The target was a TfoX/Sxy family protein from Pleionea, or possibly one domain of it: MTKTSTMAPIESLRNLGPKSAQWLAAIDVYTYDDLQKLGPVTAYRLLQSAGYKVSLSLLYAMYGALEDLVWNQLPQTTKDDLIAALNDQPSPFA

The starting design was a minibinder of 85 residues: MEELLRRIERVVESNPELREAFRRFVEADGEFFLQLLRVMYRKILIEGIRPEDIPKYSEDQALILRMTYWIAENDPELMREIARR

Backbone model:
Amino acid sequence: MTKTSTMAPIESLRNLGPKSAQWLAAIDVYTYDDLQKLGPVTAYRLLQSAGYKVSLSLLYAMYGALEDLVWNQLPQTTKDDLIAALNDQPSPFA
Amino acid sequence: MEELLRRIERVVESNPELREAFRRFVEADGEFFLQLLRVMYRKILIEGIRPEDIPKYSEDQALILRMTYWIAENDPELMREIARR
């Protein structure tokens, strides 16, 4: 089983491509390591608060990129936990 | 981080609406607020967001965009420090 390099660029990660790489670059996320340190929930909140039209698919995609899982095949418990984490951090910046 | 927030507070002091927004955003999450200001500044520069475009955004996004413009206009050195990474 091949481990994803911590320096792998965003566009090379599973579920992610040039568009998500462009958006993530706007919040200083260029690599796997950057995304892992920031976390998919915080990245989602920053993008949403800055006016990007983000979706739950993107949230799942970022999590799956870190875990090397296809975004629409995440366990339901994982999806529920991600949504709960997002909802437990109300933003005055939306 | 505290020093940047104090400088922002001084810059927005003369604008009551931005002063109130600043207090609310910092009370909620000052670190996130600074990150968002930096992101918004880059977004303005890259996408060419003009003041007349700001009302298209949500109320809080518009306040942050207006605050970004205000800081850039009244203390450009501070804005450069906020944007530095």

The site comprised the target's helical residues Ala25 to Ile27 and Leu38 to Ala50, neighbouring loop residues including Asp28, and the tail around Pro92 and Phe93. The binder's third helix lay across the helical part, while its second and fifth helices flanked the tail. All structures and binding outcomes here were computed, and none was measured. Each design was made by substituting residues in the best binder so far, called the template, and was compared with it.

The first design combined Val39→Ile and Tyr57→His. Val39 had packed against the target's Ile27, while Tyr57 only grazed its Ala50. Once these substitutions were made, the binder was predicted to grip the target far more loosely than the template did. No reliable pose emerged. The larger isoleucine may have crowded a snug contact, although the histidine could also have been responsible.

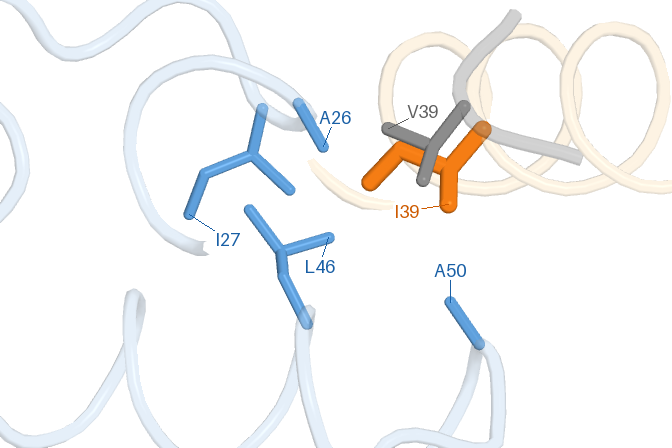
Val39→Ile near the target's Ile27, Leu46 and Ala50, with the old side chain in gray, the new one in orange and target residues in blue. These views use one predicted model apiece and draw its polar contacts as dashes; only those that persist from model to model count as bonds in the text.

Phe25→Trp enlarged a ring in the second helix that rested on the target's Pro92 and Phe93. What it produced was essentially unaltered predicted binding, and the template was retained. Tryptophan kept both contacts and hydrogen-bonded to the Pro92 backbone, but the binder's Lys43 and Gln61 lost packing elsewhere, perhaps cancelling any gain.

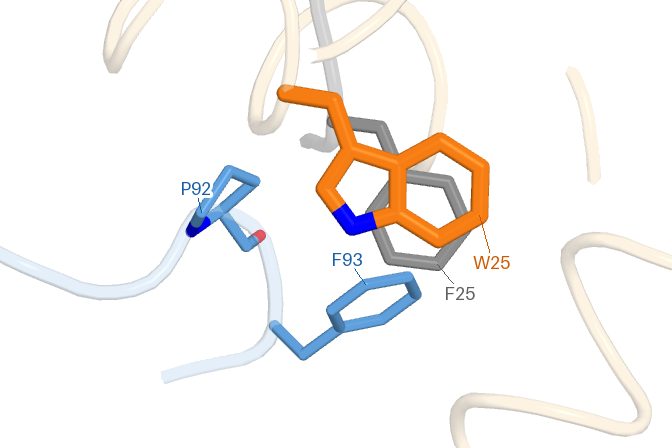
Phe25→Trp beside the target's Pro92 and Phe93.

Leu36→Lys and Glu47→Ser both altered the third helix. Leu36 had touched the target's Ser49, Ala50 and Phe93, whereas Glu47 scarcely reached its Tyr52. This form of the binder was predicted to grip much less tightly and could not be placed with confidence. Burying a charge in a largely nonpolar contact is costly, which made lysine the likelier cause.

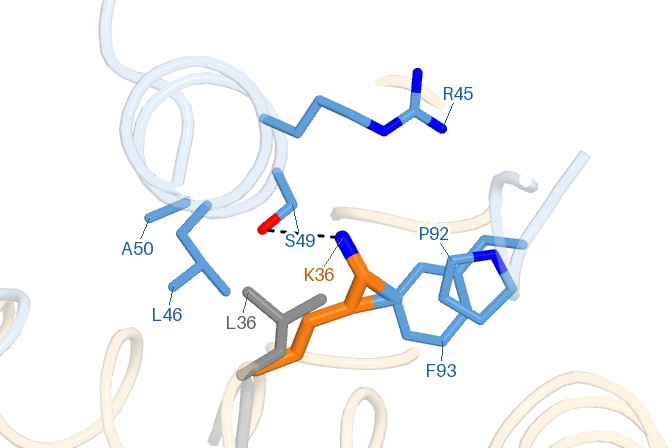
Leu36→Lys among the target's Leu46, Ser49, Ala50 and Phe93.

The next design carried Phe32→Tyr, Phe33→Val and Leu36→Val. All three original residues had packed on the target's Phe93, and Phe32 also lay against its Arg45, Leu46 and Ser49. With these in place, the modelled grip was far looser than the template's, and the pose was uncertain. Shrinking two side chains and adding a hydroxyl to the third plausibly spoiled the hydrophobic cluster.

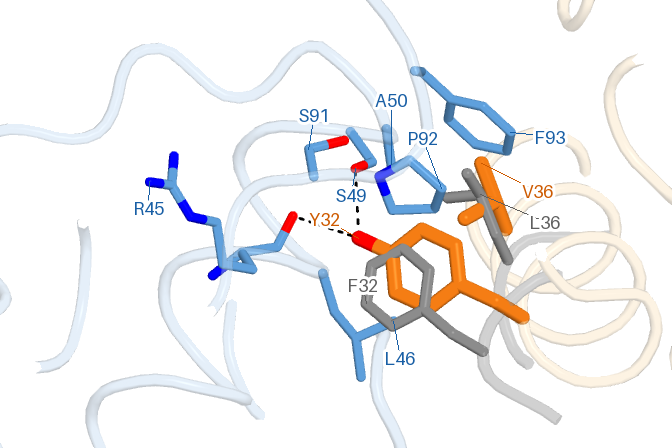
Phe32→Tyr and Leu36→Val near the target's Arg45, Leu46, Ser49 and Phe93.

Val39→Glu, made alone, replaced the side chain that met the target's Ile27. The result was much weaker predicted binding, with no dependable pose. A carboxylate would probably have been poorly solvated against isoleucine, and might also have been repelled by the target's adjacent Asp28.

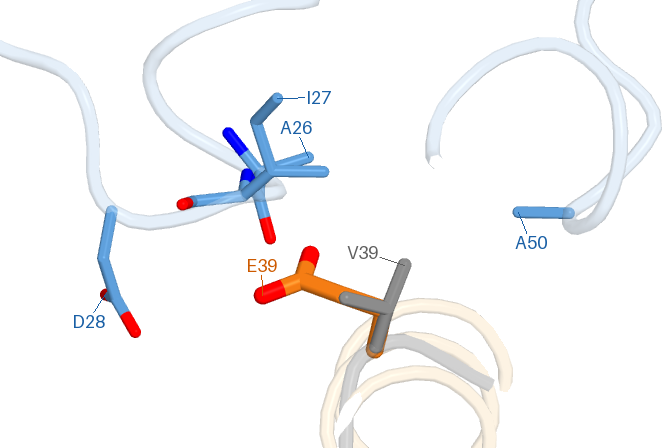
Val39→Glu near the target's Ile27 and Asp28, with the variant laid onto the earlier design's pose.

Arg42→Lys changed a residue of the third helix that formed a salt bridge with the target's Asp28. The lysine form was predicted to grip more tightly and became the template. Lys42 preserved the bridge and added hydrogen bonds to the target's Tyr30 and the backbone of its Ala25. The compact ammonium group apparently fitted among these partners better than the broad guanidinium had.

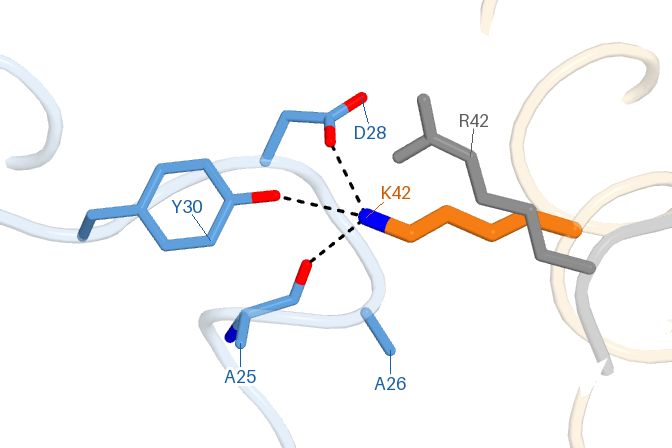
Arg42→Lys with the target's Ala25, Asp28 and Tyr30.

Asp29→Ser, Lys42→Val and Gln61→His followed. Asp29 had lightly touched the target's Arg45 and Phe93, Lys42 held the polar contacts just described, and Gln61 hydrogen-bonded to the target backbone at Gln48 and Ser49. After these substitutions, the binder was expected to hold far more loosely, and no convincing complex was found. Valine could make none of the lysine's polar bonds, a likely but unisolated cause.

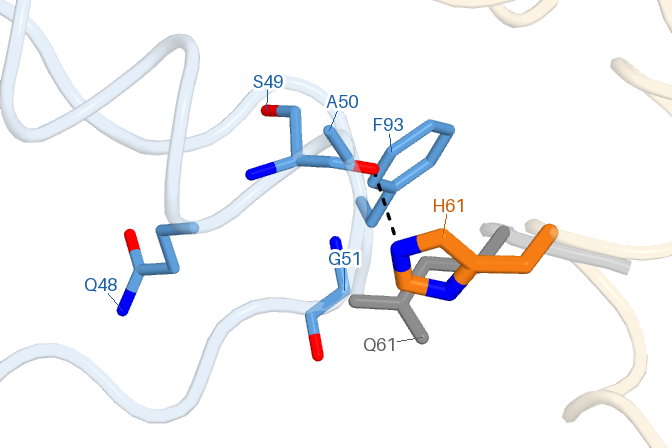
Gln61→His near the target's Gln48, Ser49 and Gly51.

Another design joined Met40→Leu, Lys43→Arg and Asp60→Asn. Met40 had packed on the target's Ala50, Lys43 brushed its Ala50 and Tyr52, and Asp60, in the fifth helix, rested on its Pro92. Together they produced weaker computed binding and were not kept. Yet Leu40 still met Ala50, Arg43 bonded to the Ala50 backbone and lay against Tyr52, and Asn60 bonded to the Pro92 backbone and touched Phe93. These contacts did not explain the decline.

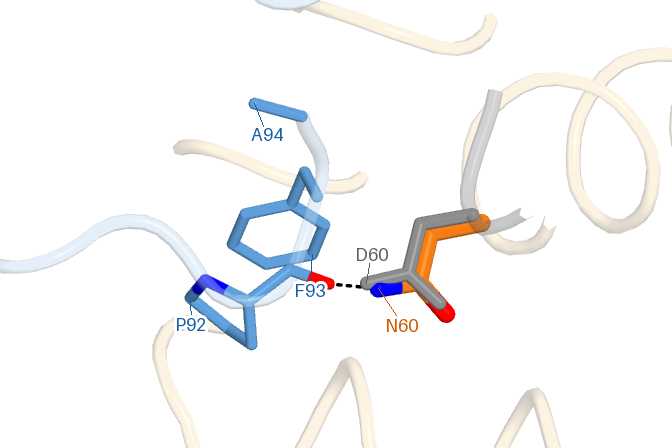
Asp60→Asn beside the target's Pro92, Phe93 and Ala94.

Phe25→Tyr was paired with Tyr57→Phe. In the template, Phe25 packed on the target's Phe93, and the loop residue Tyr57 barely reached its Ala50. This form was predicted to grip more tightly, and both substitutions were carried forward. Tyr25 covered Pro92 as well as Phe93, while Phe57 made no lasting target contact. The binder's Phe32 and Leu36 left Phe93 for the target's Pro92 and Leu46, respectively. The packing may have settled more favourably, but neither substitution could be credited alone.

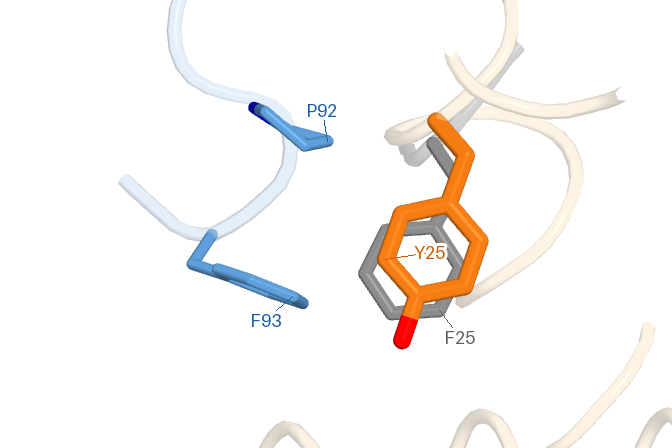
Phe25→Tyr against the target's Pro92 and Phe93.

Tyr25→Lys, Arg38→Glu and Lys43→Val were introduced together. Tyr25 had lain on the target's Pro92 and Phe93, Arg38 formed a salt bridge with its Asp28, and Lys43 skimmed its Ala50 and Tyr52. Once they were made, the predicted grip was far looser, and the binder had no credible pose. Glutamate set like charges face to face at Asp28, and lysine brought a charge to the nonpolar tail; either could have contributed.

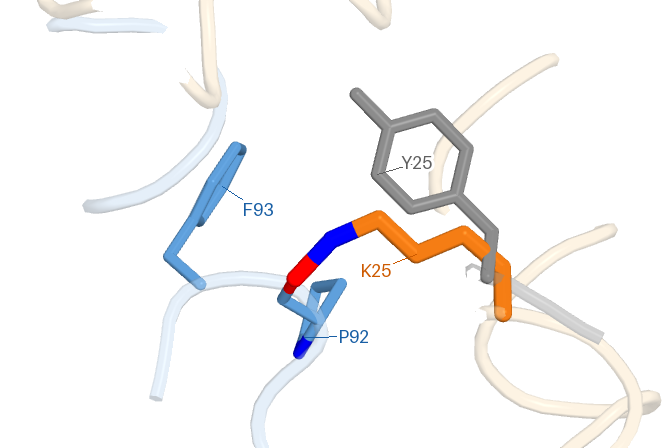
Tyr25→Lys beside the target's Pro92 and Phe93.

A further design comprised Tyr25→Ala, Gln35→Met and Lys43→Arg. Tyr25 and Lys43 started from the same contacts, and Gln35, in the third helix, packed on the target's Leu46. What these produced was tighter predicted binding, and the design became the template. Met35 reached the target's Leu38 as well as Leu46, a nonpolar surface suited to methionine. Arg43 again engaged the Ala50 backbone and Tyr52. The binder's Ala25 touched Phe93, now joined by its Ala21 and Arg24, suggesting that the smaller side chain let the target's ring approach the helix. Some polar contacts were lost, including that of Lys42 with the target's Tyr30, and the gain could not be apportioned.

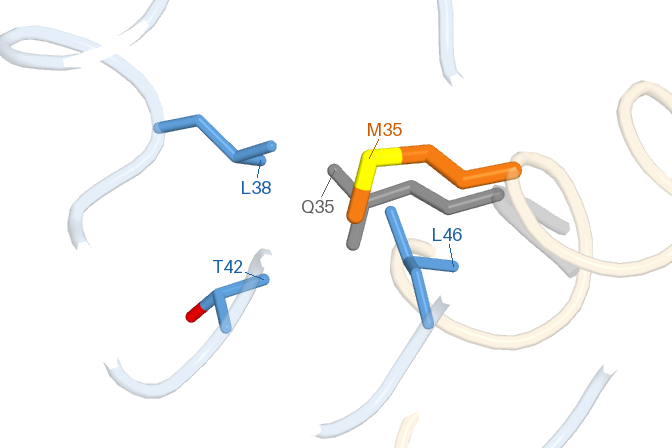
Gln35→Met near the target's Leu38, Thr42 and Leu46.

Asp60→Asn was then made alone, where the aspartate packed on the target's Phe93. The asparagine form was predicted to grip less tightly and was set aside. Asn60 kept the contact, but the binder's Arg24 lost its own with Phe93. Removing the negative charge may have loosened the arrangement around that ring.

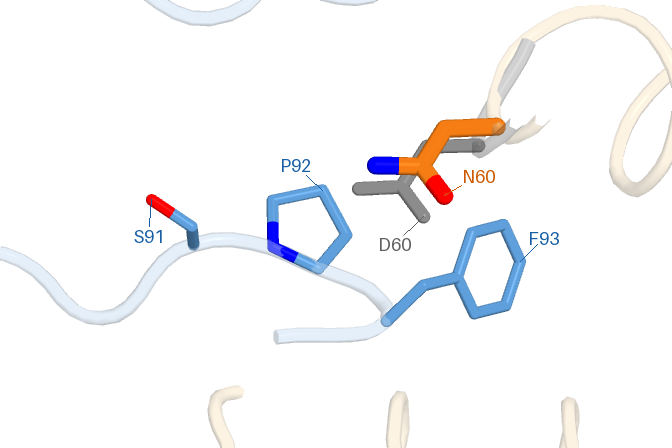
Asp60→Asn near the target's Ser91, Pro92 and Phe93.

Met40→Leu, Asp60→Asn and Leu78→Ala came next. Met40 had touched the target's Ala50 and Asp60 its Phe93, while Leu78, in the sixth helix, had no steady target contact. With all three made, the modelled hold was far looser than the template's. Leu40 stayed on Ala50 and Asn60 bonded to the Phe93 backbone, but the binder's Ala21 and Arg24 left Phe93 and its Phe32 left the target's Thr42. Truncating Leu78 may have disturbed the binder's own packing.

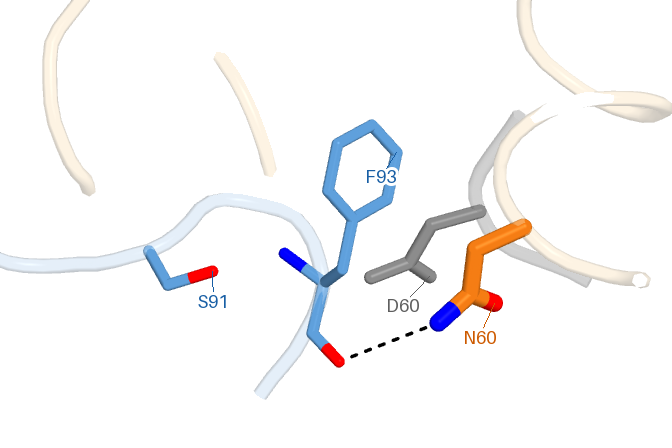
Asp60→Asn with the target's Ser91 and Phe93.

Met1→Ser, at a terminus with no regular target contact, accompanied Asp60→Asn, at the position beside the target's Phe93. The pair left predicted binding about the same, and the template stood. Asn60 still touched Phe93, this time without loss of the Arg24 contact, and the binder's Lys42 regained the target's Tyr30. The remote serine offered no evident explanation, so the cost of asparagine looked inconsistent.

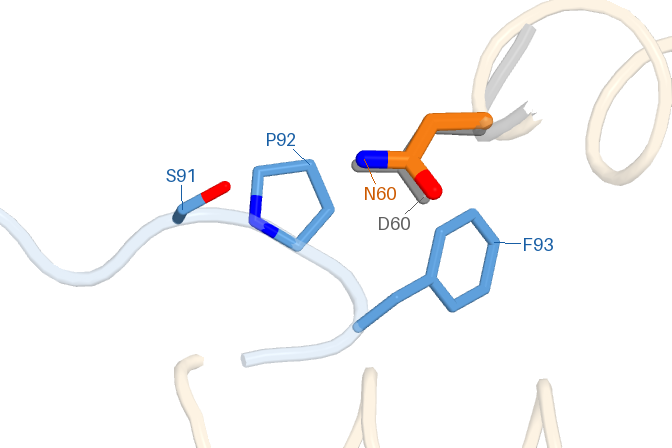
Asp60→Asn alongside the target's Pro92 and Phe93.

Arg38→Lys was also tried with Asp60→Asn, the original residues having bridged to the target's Asp28 and packed on its Phe93, respectively. This form was computed to grip less tightly. Both contacts survived, but the binder's Arg24 again lost Phe93. Since asparagine alone had behaved similarly, the lysine was not necessarily at fault.

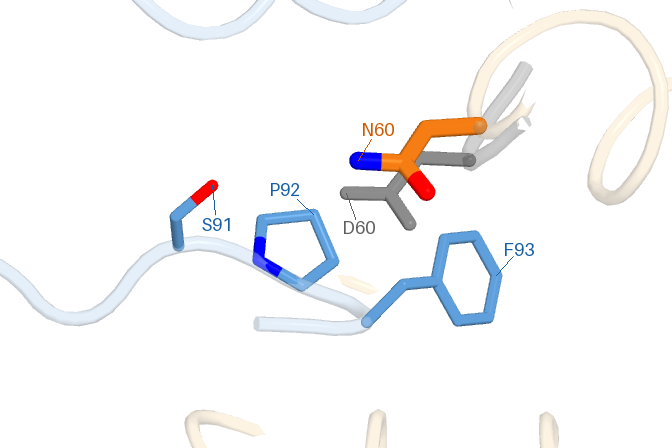
Asp60→Asn and the target's nearby Ser91, Pro92 and Phe93.

Ala21→Val enlarged a residue of the second helix that packed on the target's Phe93. Once it was made, the binder was predicted to hold more loosely than the template did. Val21 hardly touched the ring, and the binder's Ala25 and Phe33 lost it too. The branched side chain probably displaced Phe93 from a space that alanine had left open.

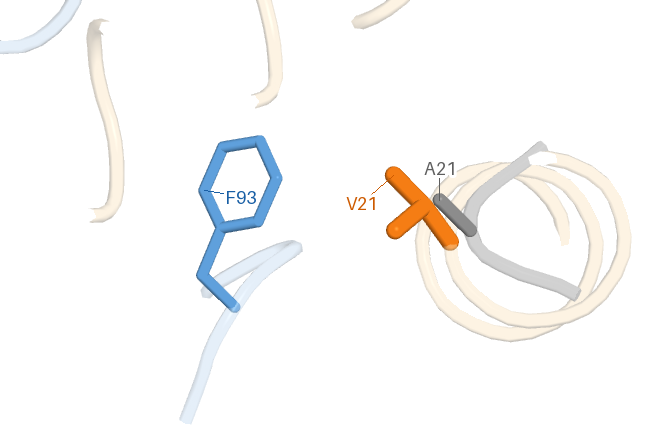
Ala21→Val next to the target's Phe93.

Asp29→Lys, Asp60→Met and Gln61→His were made together. Asp29 had grazed the target's Arg45, Asp60 touched its Phe93, and Gln61 lay on its Gly51. They produced much weaker predicted binding. Lys29 hydrogen-bonded to the target backbone at Pro92 and His61 at Ser49 and Gly51, while Met60 remained on Phe93. However, the binder's Ala21 and Arg24 lost Phe93, and its Phe32 lost the target's Thr42. The new bonds seemingly failed to compensate for the disturbed packing.

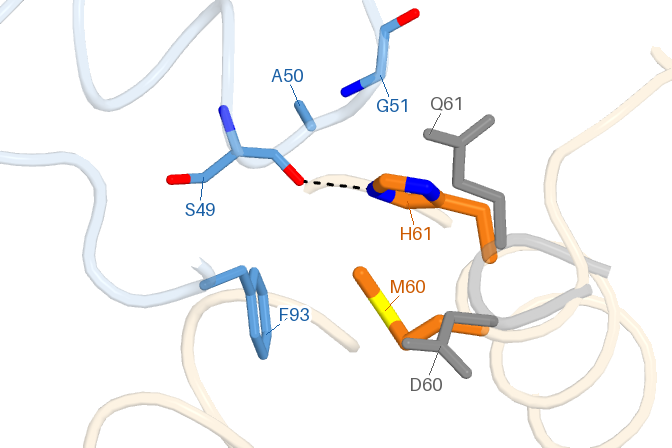
Gln61→His and Asp60→Met near the target's Ser49, Gly51 and Phe93, with the old binder laid onto the new pose.

The best design overall differed from the start by Phe25→Ala, Gln35→Met, Arg42→Lys, Lys43→Arg and Tyr57→Phe. It had a confidently modelled interface and was predicted to bind far more strongly than the starting design: MEELLRRIERVVESNPELREAFRRAVEADGEFFLMLLRVMYKRILIEGIRPEDIPKFSEDQALILRMTYWIAENDPELMREIARR

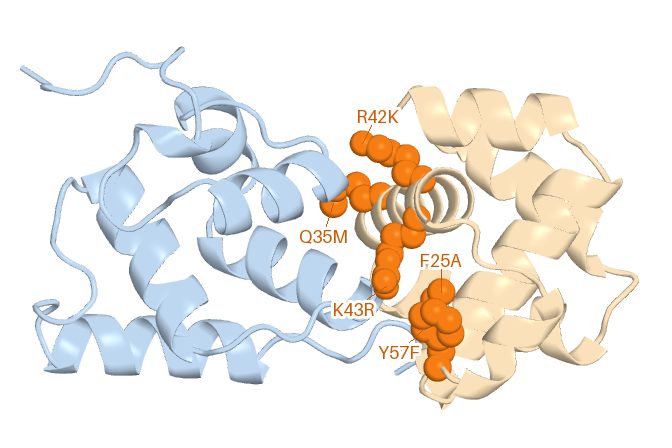
The final complex, with the target in pale blue, the binder in pale orange and side chains differing from the start as orange spheres.

The predictions favoured a hydrophobic face on the binder's third helix, with Phe32, Met35, Leu36, Val39 and Met40 covering the target's Ile27, Leu38, Leu46 and Ala50. At its edges they favoured positive side chains: Arg38 and particularly Lys42 at the target's Asp28, and Arg43 at its Ala50 backbone and Tyr52. The target's Phe93 was best accommodated among the binder's Ala21, Arg24, Ala25, Phe33, Asp60, Leu63 and Ile64. Position 21 preferred alanine to valine, whereas position 25 accepted either an aromatic ring or alanine.

The clearest things to avoid, each tested alone, were a negative charge at position 39 and added bulk at 21, while replacing Asp60 never came with a predicted gain. Combined substitutions also argued, less directly, against charge at 25 or 36, smaller side chains at 33 and 36, loss of the positive charges facing Asp28, and histidine in place of Gln61. Extra hydrogen bonds did not by themselves improve the predictions, which favoured keeping the nonpolar packing intact.